Shaping a nanobody against a YgiT-type zinc finger protein

Our target is a bacterial YgiT-type zinc finger domain-containing protein, possibly just one domain of it: MKITKSHNLCPLCGGTKKKGKTIFAVDLGFGVVVVREVPATVCSQCGADWIGDSVAKKLEKIVEEARKRHNLVEVMSLSK

Our starting nanobody, numbered sequentially along the chain, is: QVQLVESGGGLVQAGGSLRLSCAASGATGILRAMTWFRQAPGKEREFVAAVNLNGGSTTYLPSVKGRFTISRDNAKNTVYLQMSSLKPEDTAVYYCGGSYNSGVLPDDDNGYWGQGTQVTVSS

Predicted structure:
């Protein structure tokens, strides 16, 4: 079951959601992984993002490989 | 993929307390937030509480603020919802959500959901 009022409106602030790019960052405890140029729907008002499942699967692989390396910081771009 | 399993639901008298747990497994490193929702019969699913996994900030539905507390373990794989001063209006199926979005609310295309645990508060 969904929690929605409108597919085009941000449920957090009521702003318009638009396709764009976002920065995806997670803290793994031992380090931080940052992935730039991530396709997403982004709220034009508050900047919240929604990442599609296919992109999320790519991010899962990136994060799991980064977990194995145990670096303090990794920064990369999906567009490269 | 991420799997979420809720537990700790049950029957409790008004004024009582209950602690829900949500255990996350699989590729949990992708998660940026974990969230509790609830749905009462005949009502839309509503947001209850969320914790941001990158900084630990919390957000609550106003009607539960001060009564419910969301927390997580040090491994960040389990999230809890401590419910106190329970009221009959808190009766619902409580769902755990996990999000790879920066928003705290997963939707059908962008997150993971558990199967839910029933909470019933008798008067």
């Amino acid at each position: 079951m969904k929690i929605t009022k409108s597919h085009n409106l941000c449920p957090l602030c009521g702003g318009t959601k638009k396709k764009g790019k976002t920065i995806f960052a997670v803290d793994l405890g031992f380090g931080v992984v940052v992935v730039r140029e991530v396709p997403a729907t982004v709220c034009s008002q508050c900047g919240a993002d929604w990442i599609g499942d296919s992109v999320a699967k790519k991010l899962e692989k990136i994060v799991e490989e980064a977990r194995k390396r145990h670096n303090l910081v990794e920064v990369m771009s999906l567009s490269k | 993929q991420v799997q979420l399993v809720e537990s700790g639901g049950g029957l409790v008298q008004a004024g009582g307390s209950l602690r829900l747990s949500c255990a996350a497994s699989g590729a949990t490193g992708i998660l940026r937030a974990m969230t509790w929702f609830r749905q009462a019969p005949g009502k839309e699913r509503e947001f209850v509480a969320a914790v941001n996994l990158n900084g630990g900030s919390t957000t609550y539905l106003p009607s539960v603020k001060g009564r419910f507390t969301i927390s997580r373990d040090n491994a960040k794989n389990t999230v809890y919802l401590q419910m106190s001063s329970l009221k009959p209006e808190d009766t619902a199926v409580y769902y755990c959500g996990g999000s790879y979005n920066s928003g705290v609310l997963p939707d059908d295309d962008n997150g993971y959901w558990g199967q839910g645990t029933q909470v019933t508060v008798s008067s």

Every structure and binding effect here is predicted by computer rather than measured.

We begin with R32F+Y100F. The binder's R32 lies against target F24 and V26 and forms a salt bridge with D49; its Y100 rests on target I51 and A56 and hydrogen-bonds to D53. We classify this variant as strongly affinity-reducing in the prediction. No reliable pose emerges, perhaps because phenylalanine can make neither polar bond.

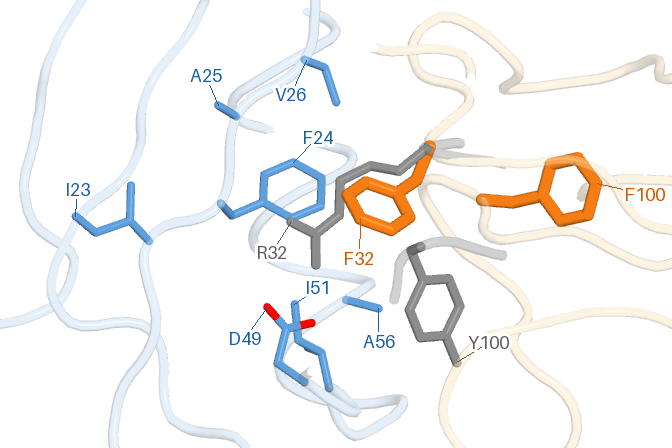
R32F+Y100F overlaid on the earlier pose, with old side chains gray, new ones orange and target residues, including F24, D49 and I51, blue. These views use one predicted model apiece and draw its polar contacts as dashes; the discussion ignores those that don't recur across predictions.

Now take N110R+Y112D. Binder N110 grazes target residues 51 to 53, and Y112 hydrogen-bonds to target E60. Here the pair lowers predicted binding. The pose is uncertain, though an aspartate might repel E60.

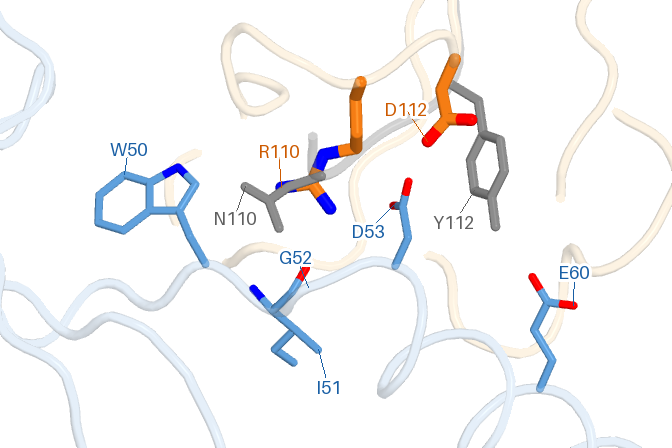
N110R+Y112D overlaid on the earlier pose, near target D53 and E60.

R32Y+D108Q+D109F changes the bridging arginine and two aspartates that have no steady target contact. Predicted affinity decreases sharply relative to the running best. With no dependable pose, we can only suspect the missing salt bridge.

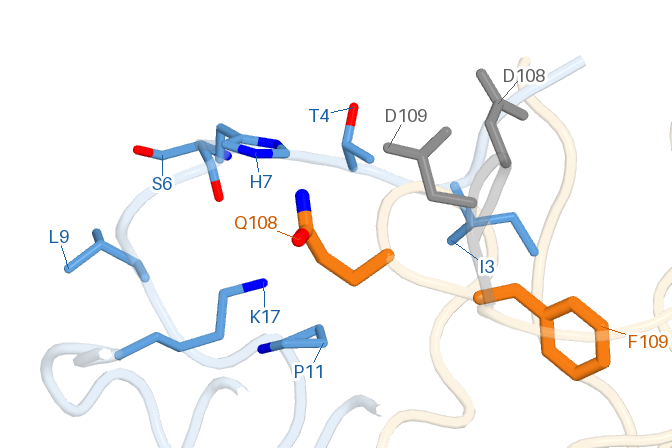
D108Q+D109F overlaid on the earlier pose, near target H7, P11 and K17.

Consider G29S+N52L+N101S. Binder G29 skims target V26, L28, V63 and R67, N52 has no lasting contact, and N101 touches target D49 and W50 while bonding to the I51 backbone. Predicted affinity rises, and we carry all three forward. S29 gains a hydrogen bond to target R67, S101 keeps the W50 and I51 contacts, and L52 stays unengaged. The new bond may help, but we cannot apportion credit.

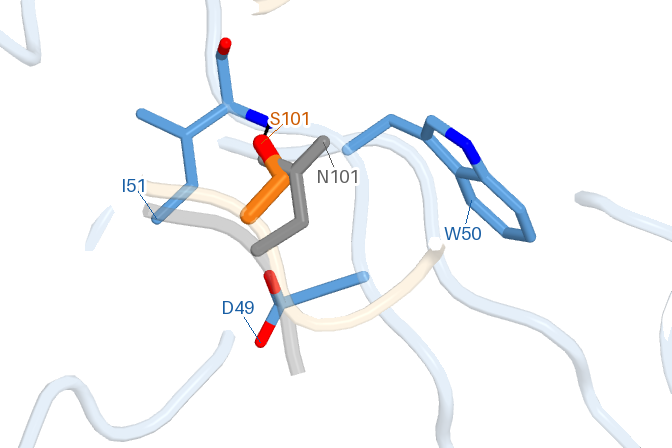
N101S beside target D49, W50 and I51.

In I30Q+L105M, the original isoleucine nestles against target F24, L59 and E60, while the leucine touches target P11 and bonds through its backbone to W50. This variant is predicted to perform far worse than the running best. It has no trustworthy pose; polar glutamine may suit that largely greasy patch poorly.

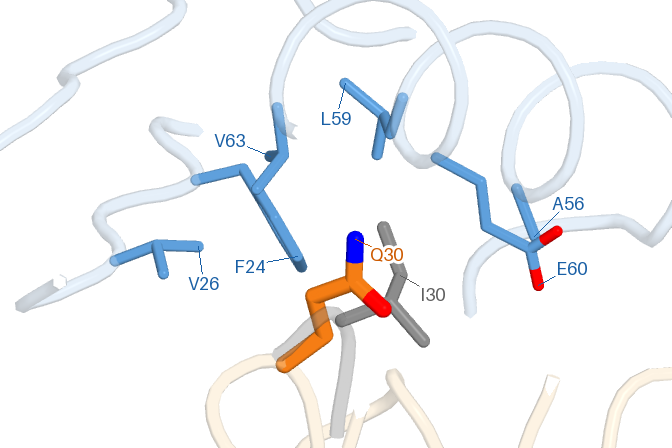
I30Q beside target F24, L59 and E60.

S102R+G103R alters two CDR3 residues that pair backbone to backbone with target D49, the serine adding further hydrogen bonds. The prediction classifies it as strongly affinity-reducing. R102 gains a salt bridge to D49 and R103 reaches target L12 and A48, but the backbone pairing disappears. Bulky side chains probably prevent the close approach it needs.

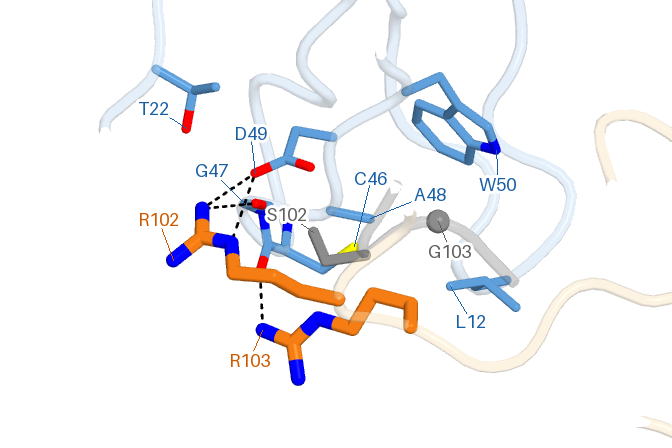
S102R+G103R near target L12, A48 and D49.

Next is S102T+D107Q, changing that same serine and an aspartate that leans on target W50. Here the pair raises predicted binding and joins the running best. T102 preserves the bonds to target D49, Q107 has no steady contact, and binder R32 picks up target V26. Threonine keeps a hydroxyl and may stiffen the loop, although removing the aspartate's charge could also matter.

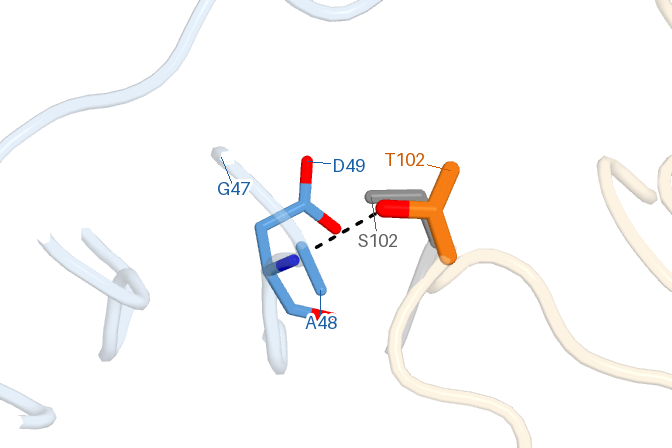
S102T beside target G47, A48 and D49.

I30Y+Y100F+T102I replaces the residues resting on target F24, on I51 and on D49, respectively. Computed affinity decreases steeply relative to the running best. The binder cannot be placed reliably. Tyrosine may crowd the site at 30, and isoleucine lacks the hydroxyl at 102.

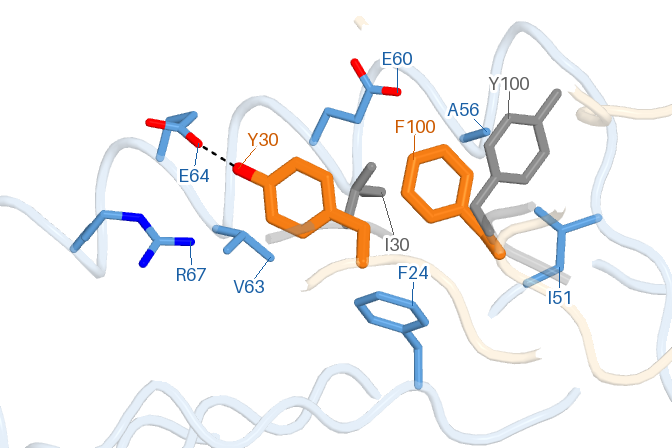
I30Y+Y100F near target F24, I51, A56 and E60.

S29R+R32Y+T102S changes the serine bonded to target R67 and two residues holding target D49. Predicted affinity falls a long way, leaving no credible pose. The salt bridge is again impossible, and R29 might repel R67.

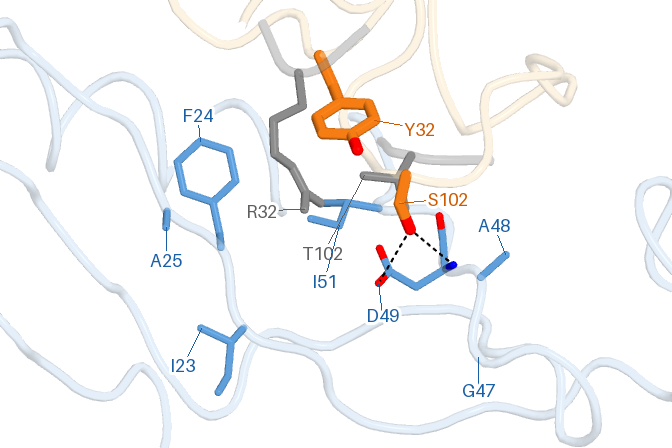
R32Y+T102S near target F24 and D49.

S101N+T102S restores two starting residues, where serine contacts target W50 and I51 and threonine binds D49. This variant is predicted to perform much worse than the running best. Those contacts survive, binder R32 loses target V26, and binder D109 gains W50, which hardly explains the drop. Still, at least one of our earlier substitutions at 101 and 102 evidently matters.

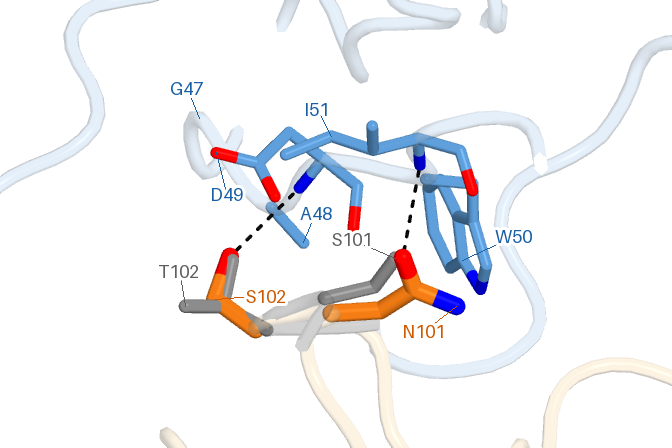
S101N+T102S beside target D49, W50 and I51.

Take Y100R+T102S+L105F. The tyrosine covers target I51 and A56, the threonine holds D49, and the leucine sits on P11 and L12. Its predicted classification is strongly affinity-reducing. R100 adds a salt bridge to target D53 and F105 keeps the leucine's partners, while binder I30 trades target L59 for V63 and R32 loses V26. A shifted fit could be responsible, as could the return to serine.

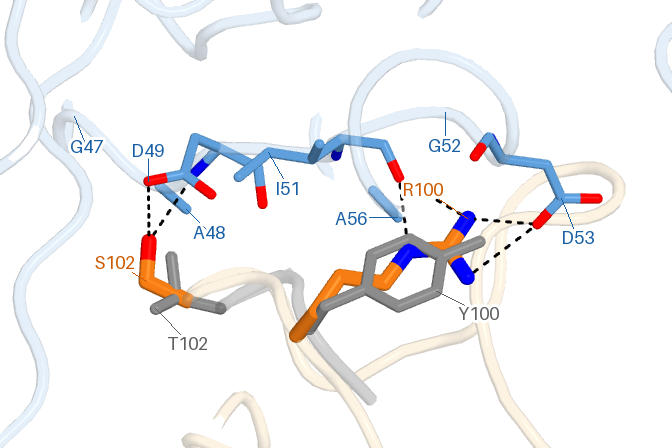
Y100R+T102S near target D49, I51 and D53.

R32M+T102K+D109K replaces two partners of target D49 and an unengaged aspartate. Here the trio greatly lowers predicted binding. M32 touches only target F24, and K109 stays free. K102 forms its own salt bridge with D49 but loses the hydroxyl's bonds, so relocating the positive charge seems a poor substitute.

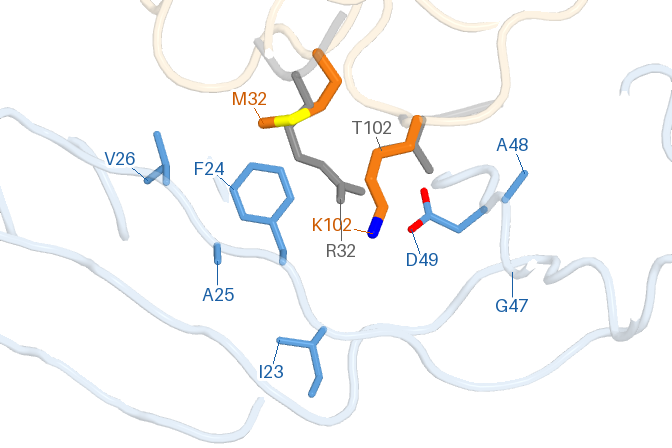
R32M+T102K near target F24, V26 and D49.

Now A27T+S29I+G103V. Binder A27 brushes target E60 and E64, S29 bonds to R67, and the G103 backbone bonds to D49 and W50. Modelled affinity decreases markedly relative to the running best. T27 gains a bond to target E60, I29 meets V26, and V103 meets L12 and W50, but the serine's and glycine's bonds vanish. As with arginine, a side chain at 103 may obstruct backbone pairing.

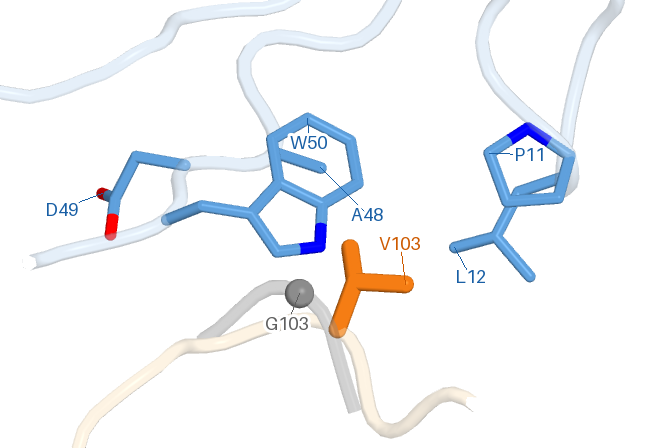
G103V beside target L12, D49 and W50.

In D109T+N110I, the aspartate has no steady partner and the asparagine only grazes target I51. Predicted affinity rises, and we keep both. T109 settles against target W50, binder L105 regains a backbone bond to it, and I110 makes no lasting contact. Binder R32 loses target V26, so that contact appears dispensable. A small neutral residue may suit the tryptophan, though neither substitution is tested alone.

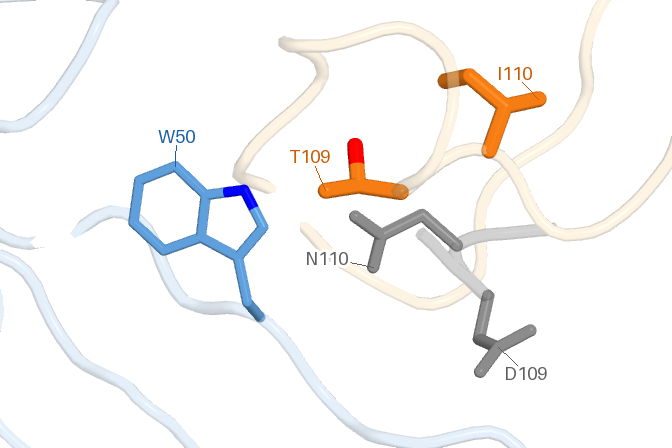
D109T+N110I near target W50, with the old binder overlaid on the new pose.

S29A+L105D changes the serine bonded to target R67 and the leucine lying on P11 and L12. The variant is predicted to perform far worse than the running best. A29 cannot make the serine's bond, D105 only skims the surface, and binder G103 and T109 lose contacts with target W50. A charge probably suits this hydrophobic patch badly.

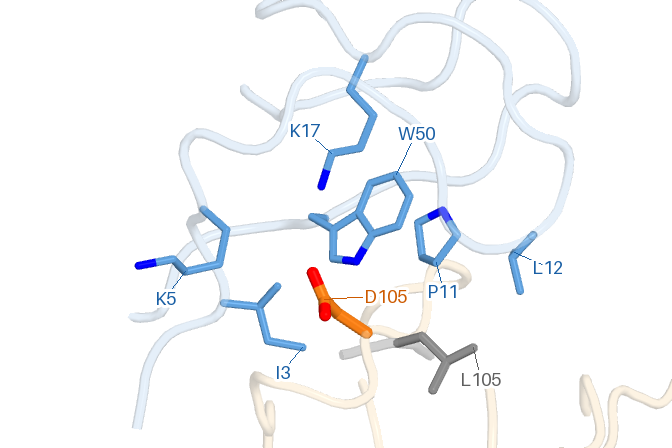
L105D near target P11, L12 and W50.

I30Y+R32G+T109L replaces residues touching target F24 and L59, F24 and D49, and W50, respectively. We classify it as strongly affinity-reducing by prediction. No convincing pose results. Glycine strips away both packing and charge, though the other substitutions may contribute.

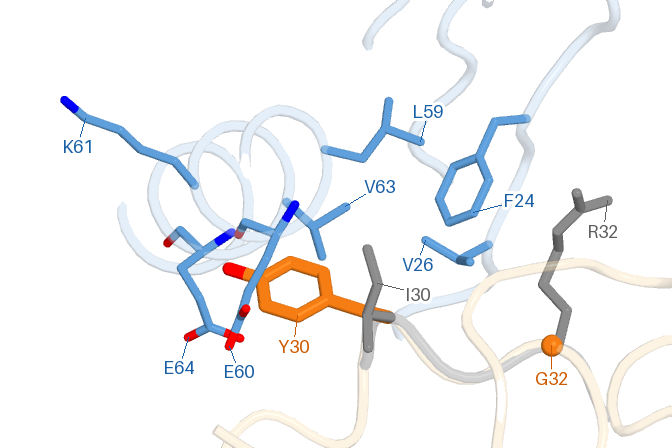
I30Y+R32G overlaid on the earlier pose, near target F24, L59 and E60.

With A27P+R32A+S101D, we change the alanine near target E60, the arginine bridging to D49, and the serine against W50 and I51. Here the trio sharply lowers predicted binding. The pose is unresolved, but removing a positive charge and adding a negative one near target D49 is plausibly costly.

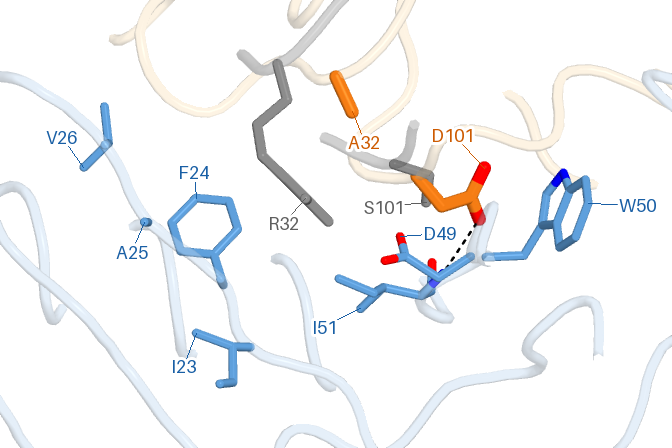
R32A+S101D near target F24, D49 and W50.

Y100F+S101L alters the tyrosine bonded to target D53 and the serine bonded to the I51 backbone. Predicted affinity decreases greatly relative to the running best, with no reliable pose. Both hydroxyls are gone, and leucine may be too bulky; we cannot separate these effects.

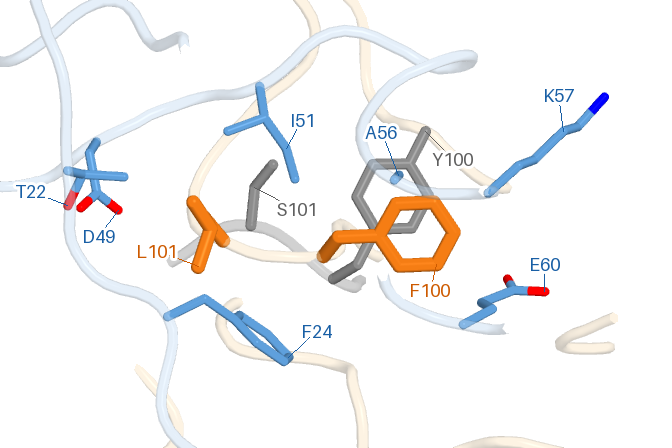
Y100F+S101L near target D49, I51 and A56.

Our overall best carries G29S+N52L+N101S+S102T+D107Q+D109T+N110I, has a confidently modelled interface, and is predicted to bind far better than the start. Its sequence is: QVQLVESGGGLVQAGGSLRLSCAASGATSILRAMTWFRQAPGKEREFVAAVLLNGGSTTYLPSVKGRFTISRDNAKNTVYLQMSSLKPEDTAVYYCGGSYSTGVLPQDTIGYWGQGTQVTVSS

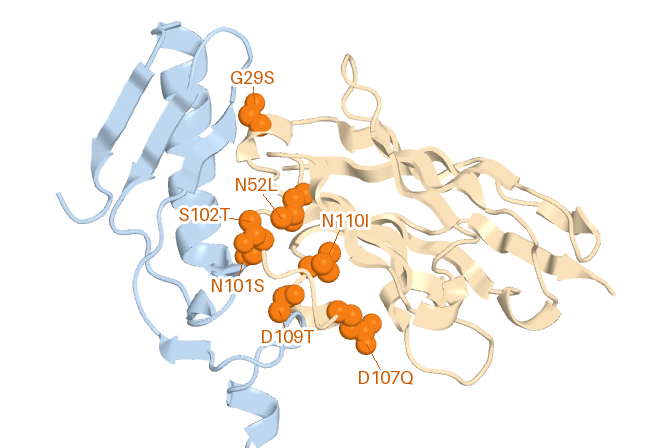
The final complex, target pale blue and binder pale orange, with side chains that differ from the start as orange spheres.

So what does this target want? The predictions favor a CDR3 lying closely along target D49, W50 and I51, with small hydroxyl residues, serine at binder 101 and threonine at 102, followed by glycine at 103. They favor arginine at binder 32 for target D49, and tyrosine at 100 to cover I51 and A56 and reach D53. Around that center, they favor aliphatic residues at binder 30 and 105, against target F24 and L59 and against P11 and L12, with serine at 29 for R67 and threonine at 109 for W50.

They disfavor replacing binder R32, adding bulk at 101 to 103, and putting polar or charged groups on the hydrophobic patches. Because substitutions always come in groups, each preference is an inference. But three variants add a salt bridge and still fare far worse in the predictions, which favor preserving the close, hydrogen-bonded fit over adding charge.